The surface this binder covers on a fungal adenylate kinase isoenzyme 6 homolog is mostly helical. It combines a hydrophobic patch of isoleucine, methionine and valine with a histidine, some polar side chains and a good deal of negative charge. A 67-residue minibinder meets it with two helices.

Target sequence: MSTRQWPNILITGTPGTGKTTHAAQLLEALQAAPSTSTAPWQHVNVGDFVKEKQCHSGWNEEWQSWDVDEDKLLDALEVVQQPGAKILDWHTCDMFPERWIDLVVVLRCDHSQLWSRLEKRGYALNKLQENNEAEIMEVILQDARESYAEEIVVELRSESPEEMEENIGRIVAWVEAWRRDHVDDEP

Starting binder: MKERRERRKEYYKLMMKLFREYWKKLGLKDYKRYVEDLEFLRKLNLRLHSFKQLKEYKEEFIEYIKK

The predicted pose of the binder on its target:
């Protein structure tokens, strides 16, 4: 059971579903709302964190990419997440200890829109297909449902700026409710 | 829960390899059917806990794509 005064939130989803944008907008909203603005909210872009803290195990010649060192990453993140009020933003969800996360937001996007977004990012065709297939197959959603309690996993559609605004409002409301339940119930 | 997740991920990788080899041989000429076949695989993947062996999962997919 967590002793955090404010929740940790994971925003996850297939690449191209708008995780980083949602996390940034959520941070801004939580900092502006009177009910939540006193907390030390921080957006943790895990991708940037891996690079900045050098949490990789070396260059993978086969894939021409850096391999994430999960042990090193988790050690570094443990200190960061412990106080609460963290918005984690990452394209997977199942490497984190379950007890660190109070809400898992899985962003979803229609496969044709996702394709367009990834194409604009300059993804090569095989990467476009791989990520689009993963979204159709619901890989991240199923990972979340199997790694976390059902009641803390929420599936949110991320296909327009209007949906993002609605999503942010729902998450802020959830934080307010979580705060009432955990602070008021703590004797 | 961790073992179930790891098994599902293993099955996903193997089935996607089979799917891609299937579509590579036929050519990707019908995007609608491509998406439909993926949606069938998704439904199979949701039922992974009911399969005893990878063999059963493979057989159901192969039977479907033969249609």
């Amino acid at each position: 059971m967590s002793t955090r005064q404010w929740p940790n939130i994971l925003i996850t989803g297939t690449p191209g579903t708008g995780k980083t944008t949602h996390a940034a907008q959520l941070l801004e909203a939580l900092q502006a709302a009177p009910s939540t603005s006193t907390a030390p909210w921080q957006h943790v872009n895990v991708g940037d964190f891996v690079k900045e803290k050098q949490c990789h195990s070396g260059w993978n010649e086969e894939w021409q990419s850096w391999d994430v060192d999960e042990d090193k990453l988790l050690d570094a993140l443990e200190v960061v997440q412990q106080p609460g009020a963290k918005i984690l933003d990452w394209h997977t969800c199942d490497m984190f200890p379950e007890r660190w996360i109070d809400l898992v937001v899985v962003l979803r996007c229609d496969h044709s829109q996702l394709w367009s977004r990834l194409e604009k990012r300059g993804y090569a065709l095989n990467k476009l297909q791989e990520n689009n297939e993963a979204e159709i197959m619901e890989v991240i959603l199923q990972d979340a449902r199997e790694s976390y309690a059902e009641e803390i996993v929420v599936e949110l559609r991320s296909e327009s700026p209007e949906e993002m605004e609605e999503n942010i409002g729902r998450i802020v409301a959830w934080v307010e409710a979580w705060r009432r339940d955990h602070v008021d119930d703590e004797p | 829960m961790k073992e179930r997740r790891e098994r599902r991920k293993e099955y996903y990788k193997l089935m996607m390899k089979l799917f891609r080899e299937y579509w590579k041989k036929l050519g990707l000429k019908d995007y609608k059917r491509y998406v439909e076949d993926l949606e069938f695989l998704r439904k199979l993947n949701l039922r992974l806990h009911s399969f005893k062996q990878l063999k059963e999962y493979k057989e159901e997919f192969i039977e479907y794509i033969k249609k």

Nothing here is measured in a lab: the structures and the effects on binding are all computed predictions.

At the outset, the binder's Y12, M16, L38, L41, R42 and N45 gather around the target's M137, while its R8, K9, R20 and R42 form salt bridges with the target's E146, D94, E133 and E138, respectively. Each step makes replacements in the parent, meaning the best design so far, and is compared with it. Replacements always refer to binder residues.

Step 1 is M1->K/R5->K. M1, at the tip of the chain, has no lasting contact with the target. R5, in the first helix, rests against the target's E146 and hydrogen bonds to its S147. From the prediction, I'd call the pair neutral for binding, and the parent stays. K1 finds no steady partner, while K5 keeps the bond to S147 and leans on the target's D94. Lysine preserves the positive charge, which may be enough in this setting.

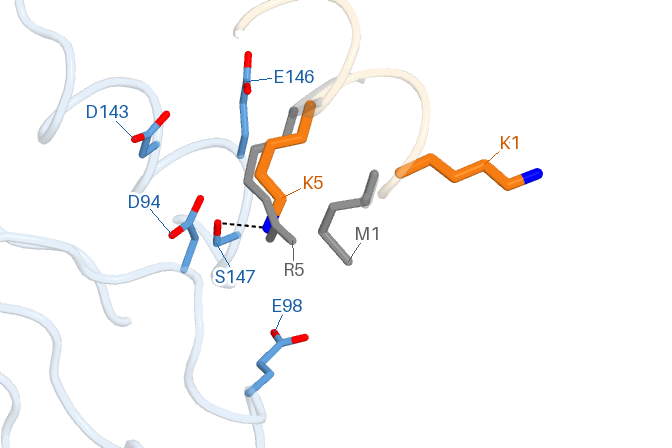
R5->K and M1->K near the target's D94, E98, E146 and S147, with old side chains gray, new ones orange and target residues blue. These views use one predicted model apiece and draw its polar contacts as dashes; the text counts only contacts that most of the models share.

Step 2 is R4->H/V35->A. R4 only grazes the target's E146, and V35, in the second helix, sits against the target's H111. For this variant, the predicted affinity declines, and it is set aside. H4 grazes E146 as before, but A35 only brushes the target's H111 and I136. Alanine may be too short to fill valine's space, although the loss of arginine's charge near an acidic surface could also count.

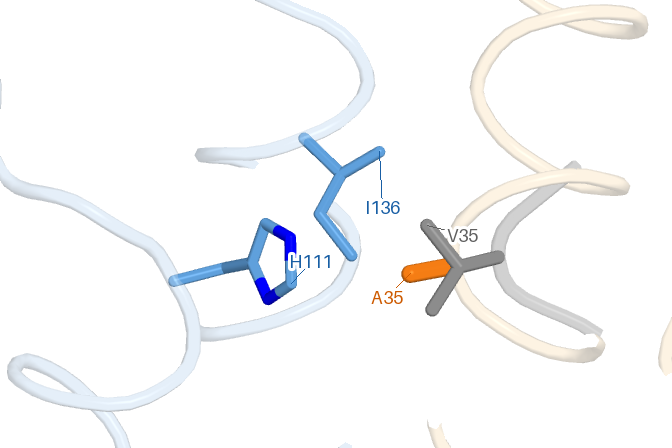
V35->A beside the target's H111 and I136.

Step 3, L41->A/R42->I, changes neighbors in the second helix that both touch the target's M137. R42 also hydrogen bonds to the target's backbone at I136 and forms a salt bridge with its E138. In the model, the pair renders the binder far less potent at binding, so it is dropped. The variant cannot be placed reliably, leaving its contacts unknown. Alanine offers less hydrophobic surface, and isoleucine's side chain can make neither of arginine's polar interactions, so either could be responsible.

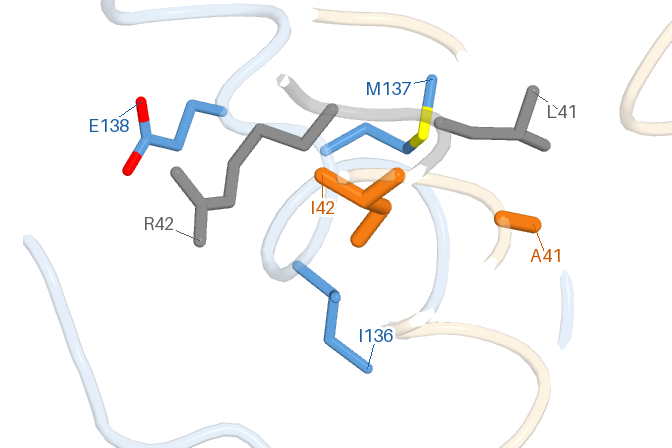
L41->A and R42->I with the target's I136, M137 and E138.

Step 4 is L28->M/R42->E, pairing a loop residue that has no regular target contact with the same arginine that bridges to the target's E138. The modelled interface binds much worse, and the parent is kept. No dependable arrangement emerges. The likelier cause is glutamate putting a negative charge beside E138, turning attraction into repulsion, but the loop replacement is not tested alone.

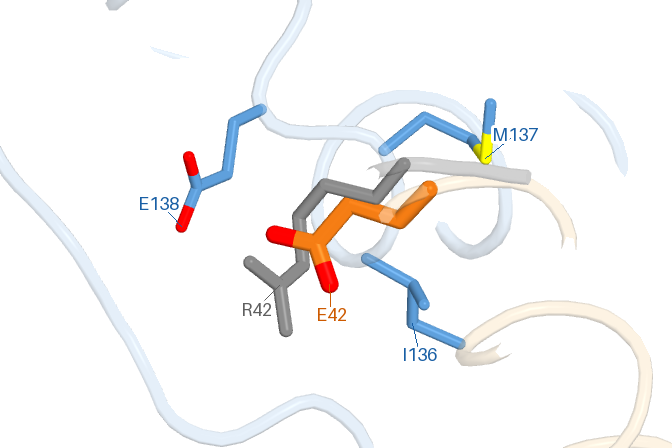
R42->E with the target's I136, M137 and E138.

Step 5 is Y34->A/V35->L, both in the second helix. Y34 lies against the target's E133 and hydrogen bonds to it, while V35 meets the target's H111. The computed binding call is a large loss, and neither replacement is retained. The new contacts are too uncertain to read. Alanine has no polar group to offer E133, and leucine may fit poorly in valine's place.

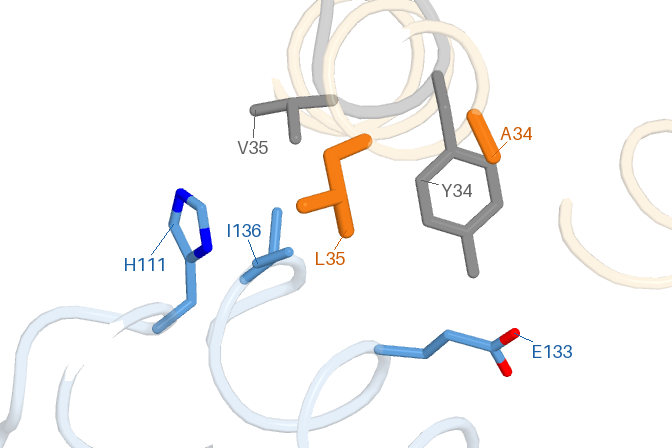
Y34->A and V35->L near the target's H111, E133 and I136.

Step 6 is R8->E/L38->F. R8, in the first helix, forms a salt bridge with the target's E146. L38, in the second, nestles among the target's E133, I136 and M137. With this pair, the design is predicted to rank far below the parent as a binder, and it is discarded. There is no trustworthy structure to inspect, but charge repulsion at E146 and crowding by the phenyl ring are both plausible.

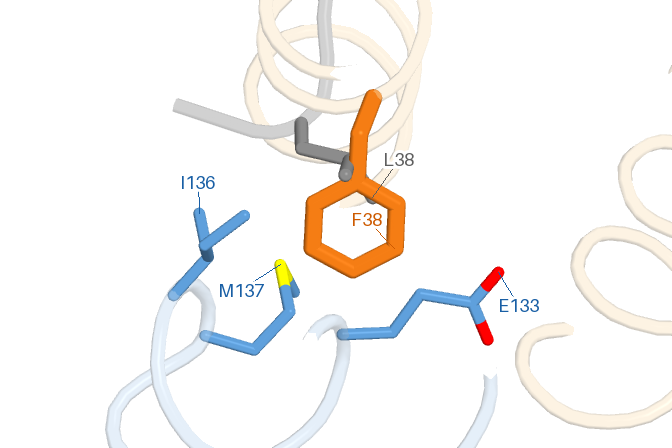
L38->F among the target's E133, I136 and M137.

Step 7 is F19->R/L38->F. F19, in the first helix, just skims the target's E133, which L38 also touches along with I136 and M137. I'd call this pair a heavy loser for predicted binding, and the parent stands. Again the binder's position is unresolved. Phenylalanine at 38 has now fared badly with different companions, which suggests it is a poor fit without clearing the new arginine.

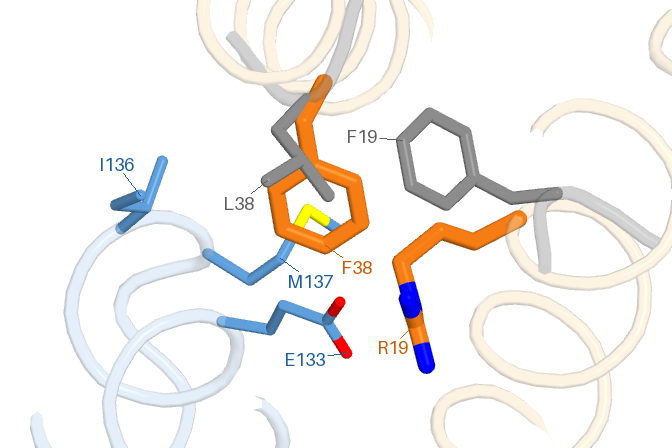
F19->R and L38->F, overlaid on the earlier design's pose, with the target's E133, I136 and M137.

Step 8 is L28->M/L38->E. The loop's L28 has no steady partner, whereas L38 lies against the target's E133, I136 and M137. The expected affinity declines steeply, and the variant is left behind. Its contacts cannot be assigned, but a carboxylate here would presumably have to shed water against hydrophobic side chains while sitting next to another acid.

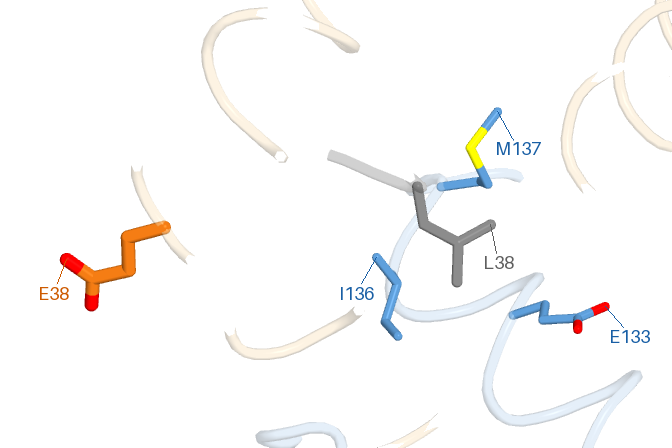
L38->E, overlaid on the earlier design's pose, with the target's E133, I136 and M137.

Step 9 is Y31->N/L38->H. Y31, in the second helix, both rests on and hydrogen bonds to the target's H111, and L38 covers the patch around the target's M137. These replacements are predicted to render the binder much less potent, so the starting design remains the parent. No convincing placement is found. Asparagine may be too short to reach H111, and histidine's flat, polar ring is probably a poor substitute for leucine.

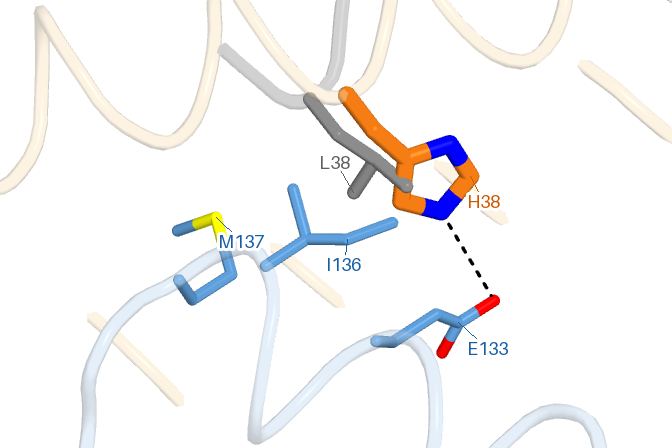
L38->H among the target's E133, I136 and M137.

Step 10 is M1->K/Y34->K. M1 has no lasting target contact, and Y34 lies against the target's E133, sharing a hydrogen bond with it. For this variant, the modelled interface binds better, and it becomes the parent. K34 still lies along E133 and now forms a salt bridge with it, while K1 lightly brushes the target's E98 and S147. The new charge pair is the likelier explanation, since M1->K was also part of the neutral first step, though neither replacement is tested alone.

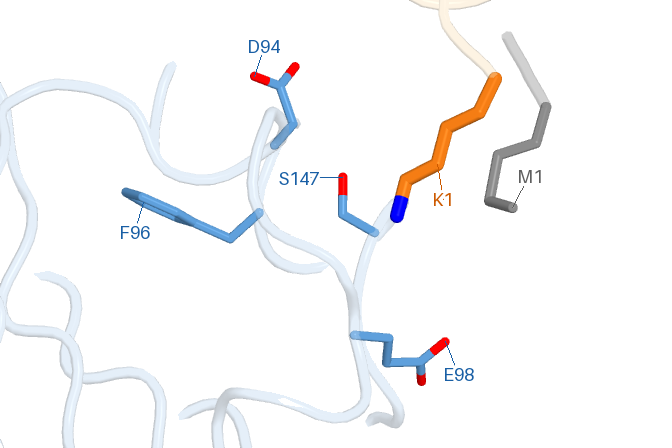
M1->K, with the old binder overlaid on the new pose, near the target's D94, F96, E98 and S147.

Step 11 is L38->V/L46->V. L38 contacts the target's E133, I136 and M137, and L46, farther along the second helix, touches its Q142. The predicted binding call is a large loss, so the parent is unchanged. The complex is too uncertain to show new contacts. Valine is hydrophobic, but it is shorter than leucine and less comfortable in a helix, so reach or helix stability may suffer at either site.

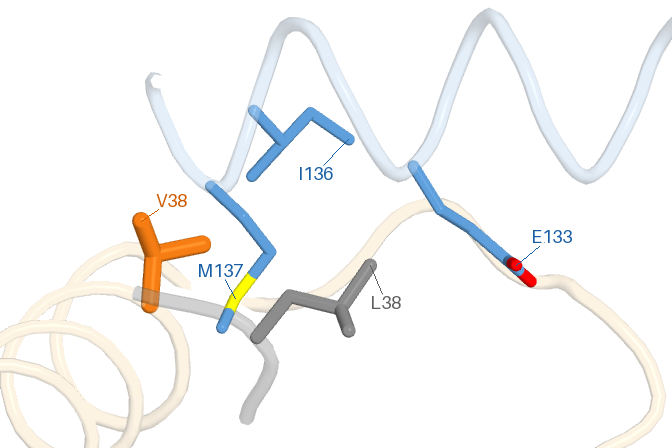
L38->V, overlaid on the earlier design's pose, with the target's E133, I136 and M137.

Step 12 is R5->A/L38->V. L38 has its usual neighbors around the target's M137, but R5 sits differently in this parent, forming salt bridges with the target's E70 and D94 and resting against D94 and M95. With these replacements, the design is expected to rank far below the parent as a binder, and it is not kept. No reliable geometry is available. Alanine cannot make those salt bridges, but valine at 38 is shared with the previous step and might account for the drop by itself.

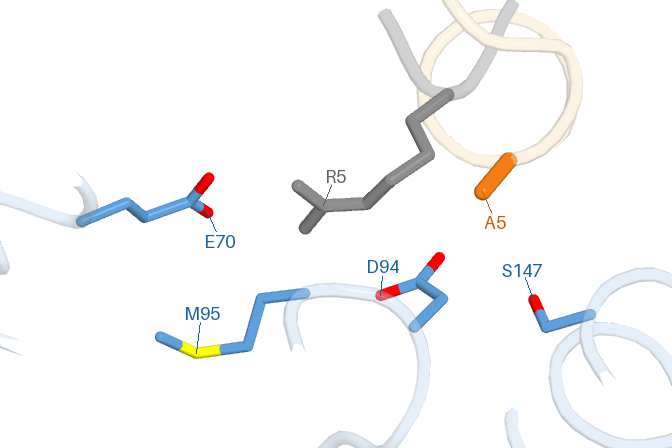
R5->A, overlaid on the earlier design's pose, with the target's E70, D94, M95 and S147.

Step 13 is L38->E/L41->V. Both leucines press on the target's M137, with L38 also meeting its E133 and I136. On the computed result, I'd call this a loser for binding by a wide margin, and the parent carries on. Where the variant would sit is unclear. A charge against the hydrophobic patch and a shorter side chain one turn away could each weaken the packing around M137.

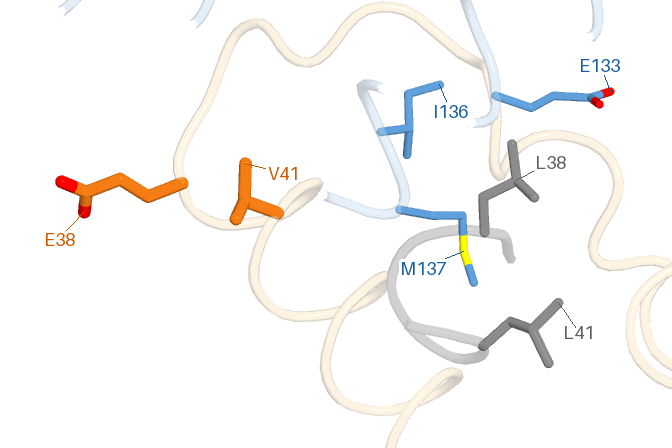
L38->E and L41->V, overlaid on the earlier design's pose, with the target's E133, I136 and M137.

Step 14 is L14->I/L46->F. L14, in the first helix, makes no sustained target contact, and L46 rests on the target's Q142. For this variant, the predicted affinity improves, and it takes over as parent. I14 also lacks a steady contact, and F46 still rests on Q142, so the contacts alone do not explain the gain. The broad ring may cover the glutamine better, or isoleucine may act within the binder's own fold.

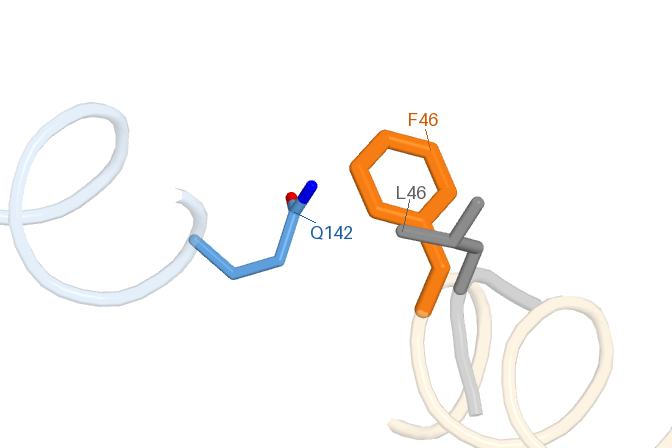
L46->F beside the target's Q142.

Step 15 is R5->K/F19->Y. In this parent, R5 forms a salt bridge with the target's E70, hydrogen bonds to its backbone at D94, and lies against D94 and M95. F19 only skims the target's E133. The pair renders the binder far less potent in the prediction, and it is rejected. K5 bridges to the side chain of D94, touches the target's E146 and hydrogen bonds to its S147, while Y19 has no steady contact. Losing the links to E70, M95 and the D94 backbone may be the cost, though tyrosine could contribute.

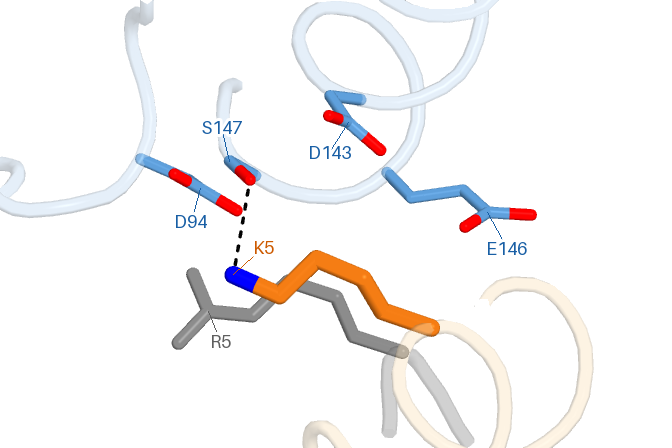
R5->K, with the old binder overlaid on the new pose, near the target's D94, D143, E146 and S147.

Step 16 is R5->K/E10->K. R5 engages the target's E70, D94 and M95, while E10, on the same helix, has no regular partner on the target. The computed interface binds much worse, and the parent is retained. K10 finds no steady partner either, and K5 again settles among the target's D94, E146 and S147. The repeated result points toward R5->K without isolating it. That replacement may have been tolerated in step 1 because arginine had not yet taken up its contacts with E70 and M95, leaving less to lose.

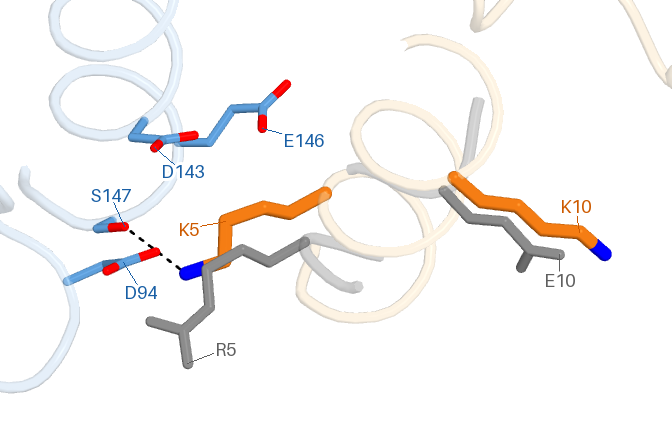
R5->K and E10->K, with the old binder overlaid on the new pose, near the target's D94, D143, E146 and S147.

The best design overall comes from step 14 and carries M1->K/L14->I/Y34->K/L46->F. It is predicted to bind far better than the starting design, and its interface is modelled with confidence.

Final binder: KKERRERRKEYYKIMMKLFREYWKKLGLKDYKRKVEDLEFLRKLNFRLHSFKQLKEYKEEFIEYIKK

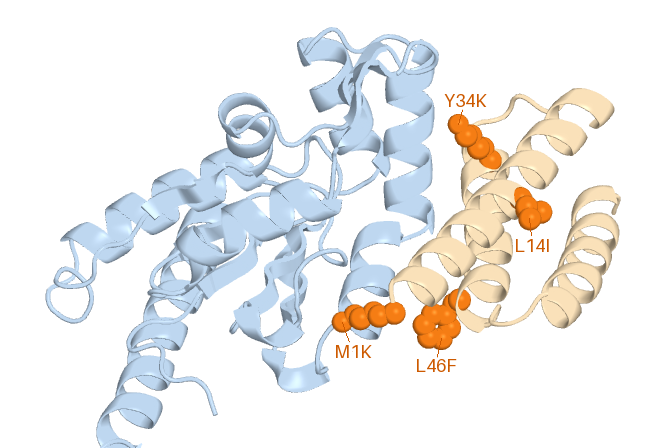
The whole final complex, with the target pale blue, the binder pale orange and the side chains that differ from the start as orange spheres.

The predictions favor a binder that fits hydrophobic side chains closely around the target's I136, M137 and V139. The binder's Y12, M16, L38 and L41 supply that surface, helped by N45, although positions 12, 16 and 45 are never varied. Leucine is the safest choice at 38: every variant with phenylalanine, histidine, glutamate or valine there is predicted to bind far worse, always alongside another replacement. Elsewhere, the favored design keeps Y31 and V35 against the target's H111 and places a large hydrophobic residue, F46, on its Q142.

Around that core, the predictions favor positive side chains paired with particular target acids: the binder's R5 with E70, R8 with E146, R20 and K34 with E133, and R42 with E138. Arginine looks especially suitable at 5 and 42, where it also hydrogen bonds to the target's backbone. The changes to avoid, as far as paired replacements can tell, are acids at binder positions 8, 38 and 42, shorter side chains at 35, 38 and 41, and lysine at 5 once arginine there engages the target's E70, D94 and M95.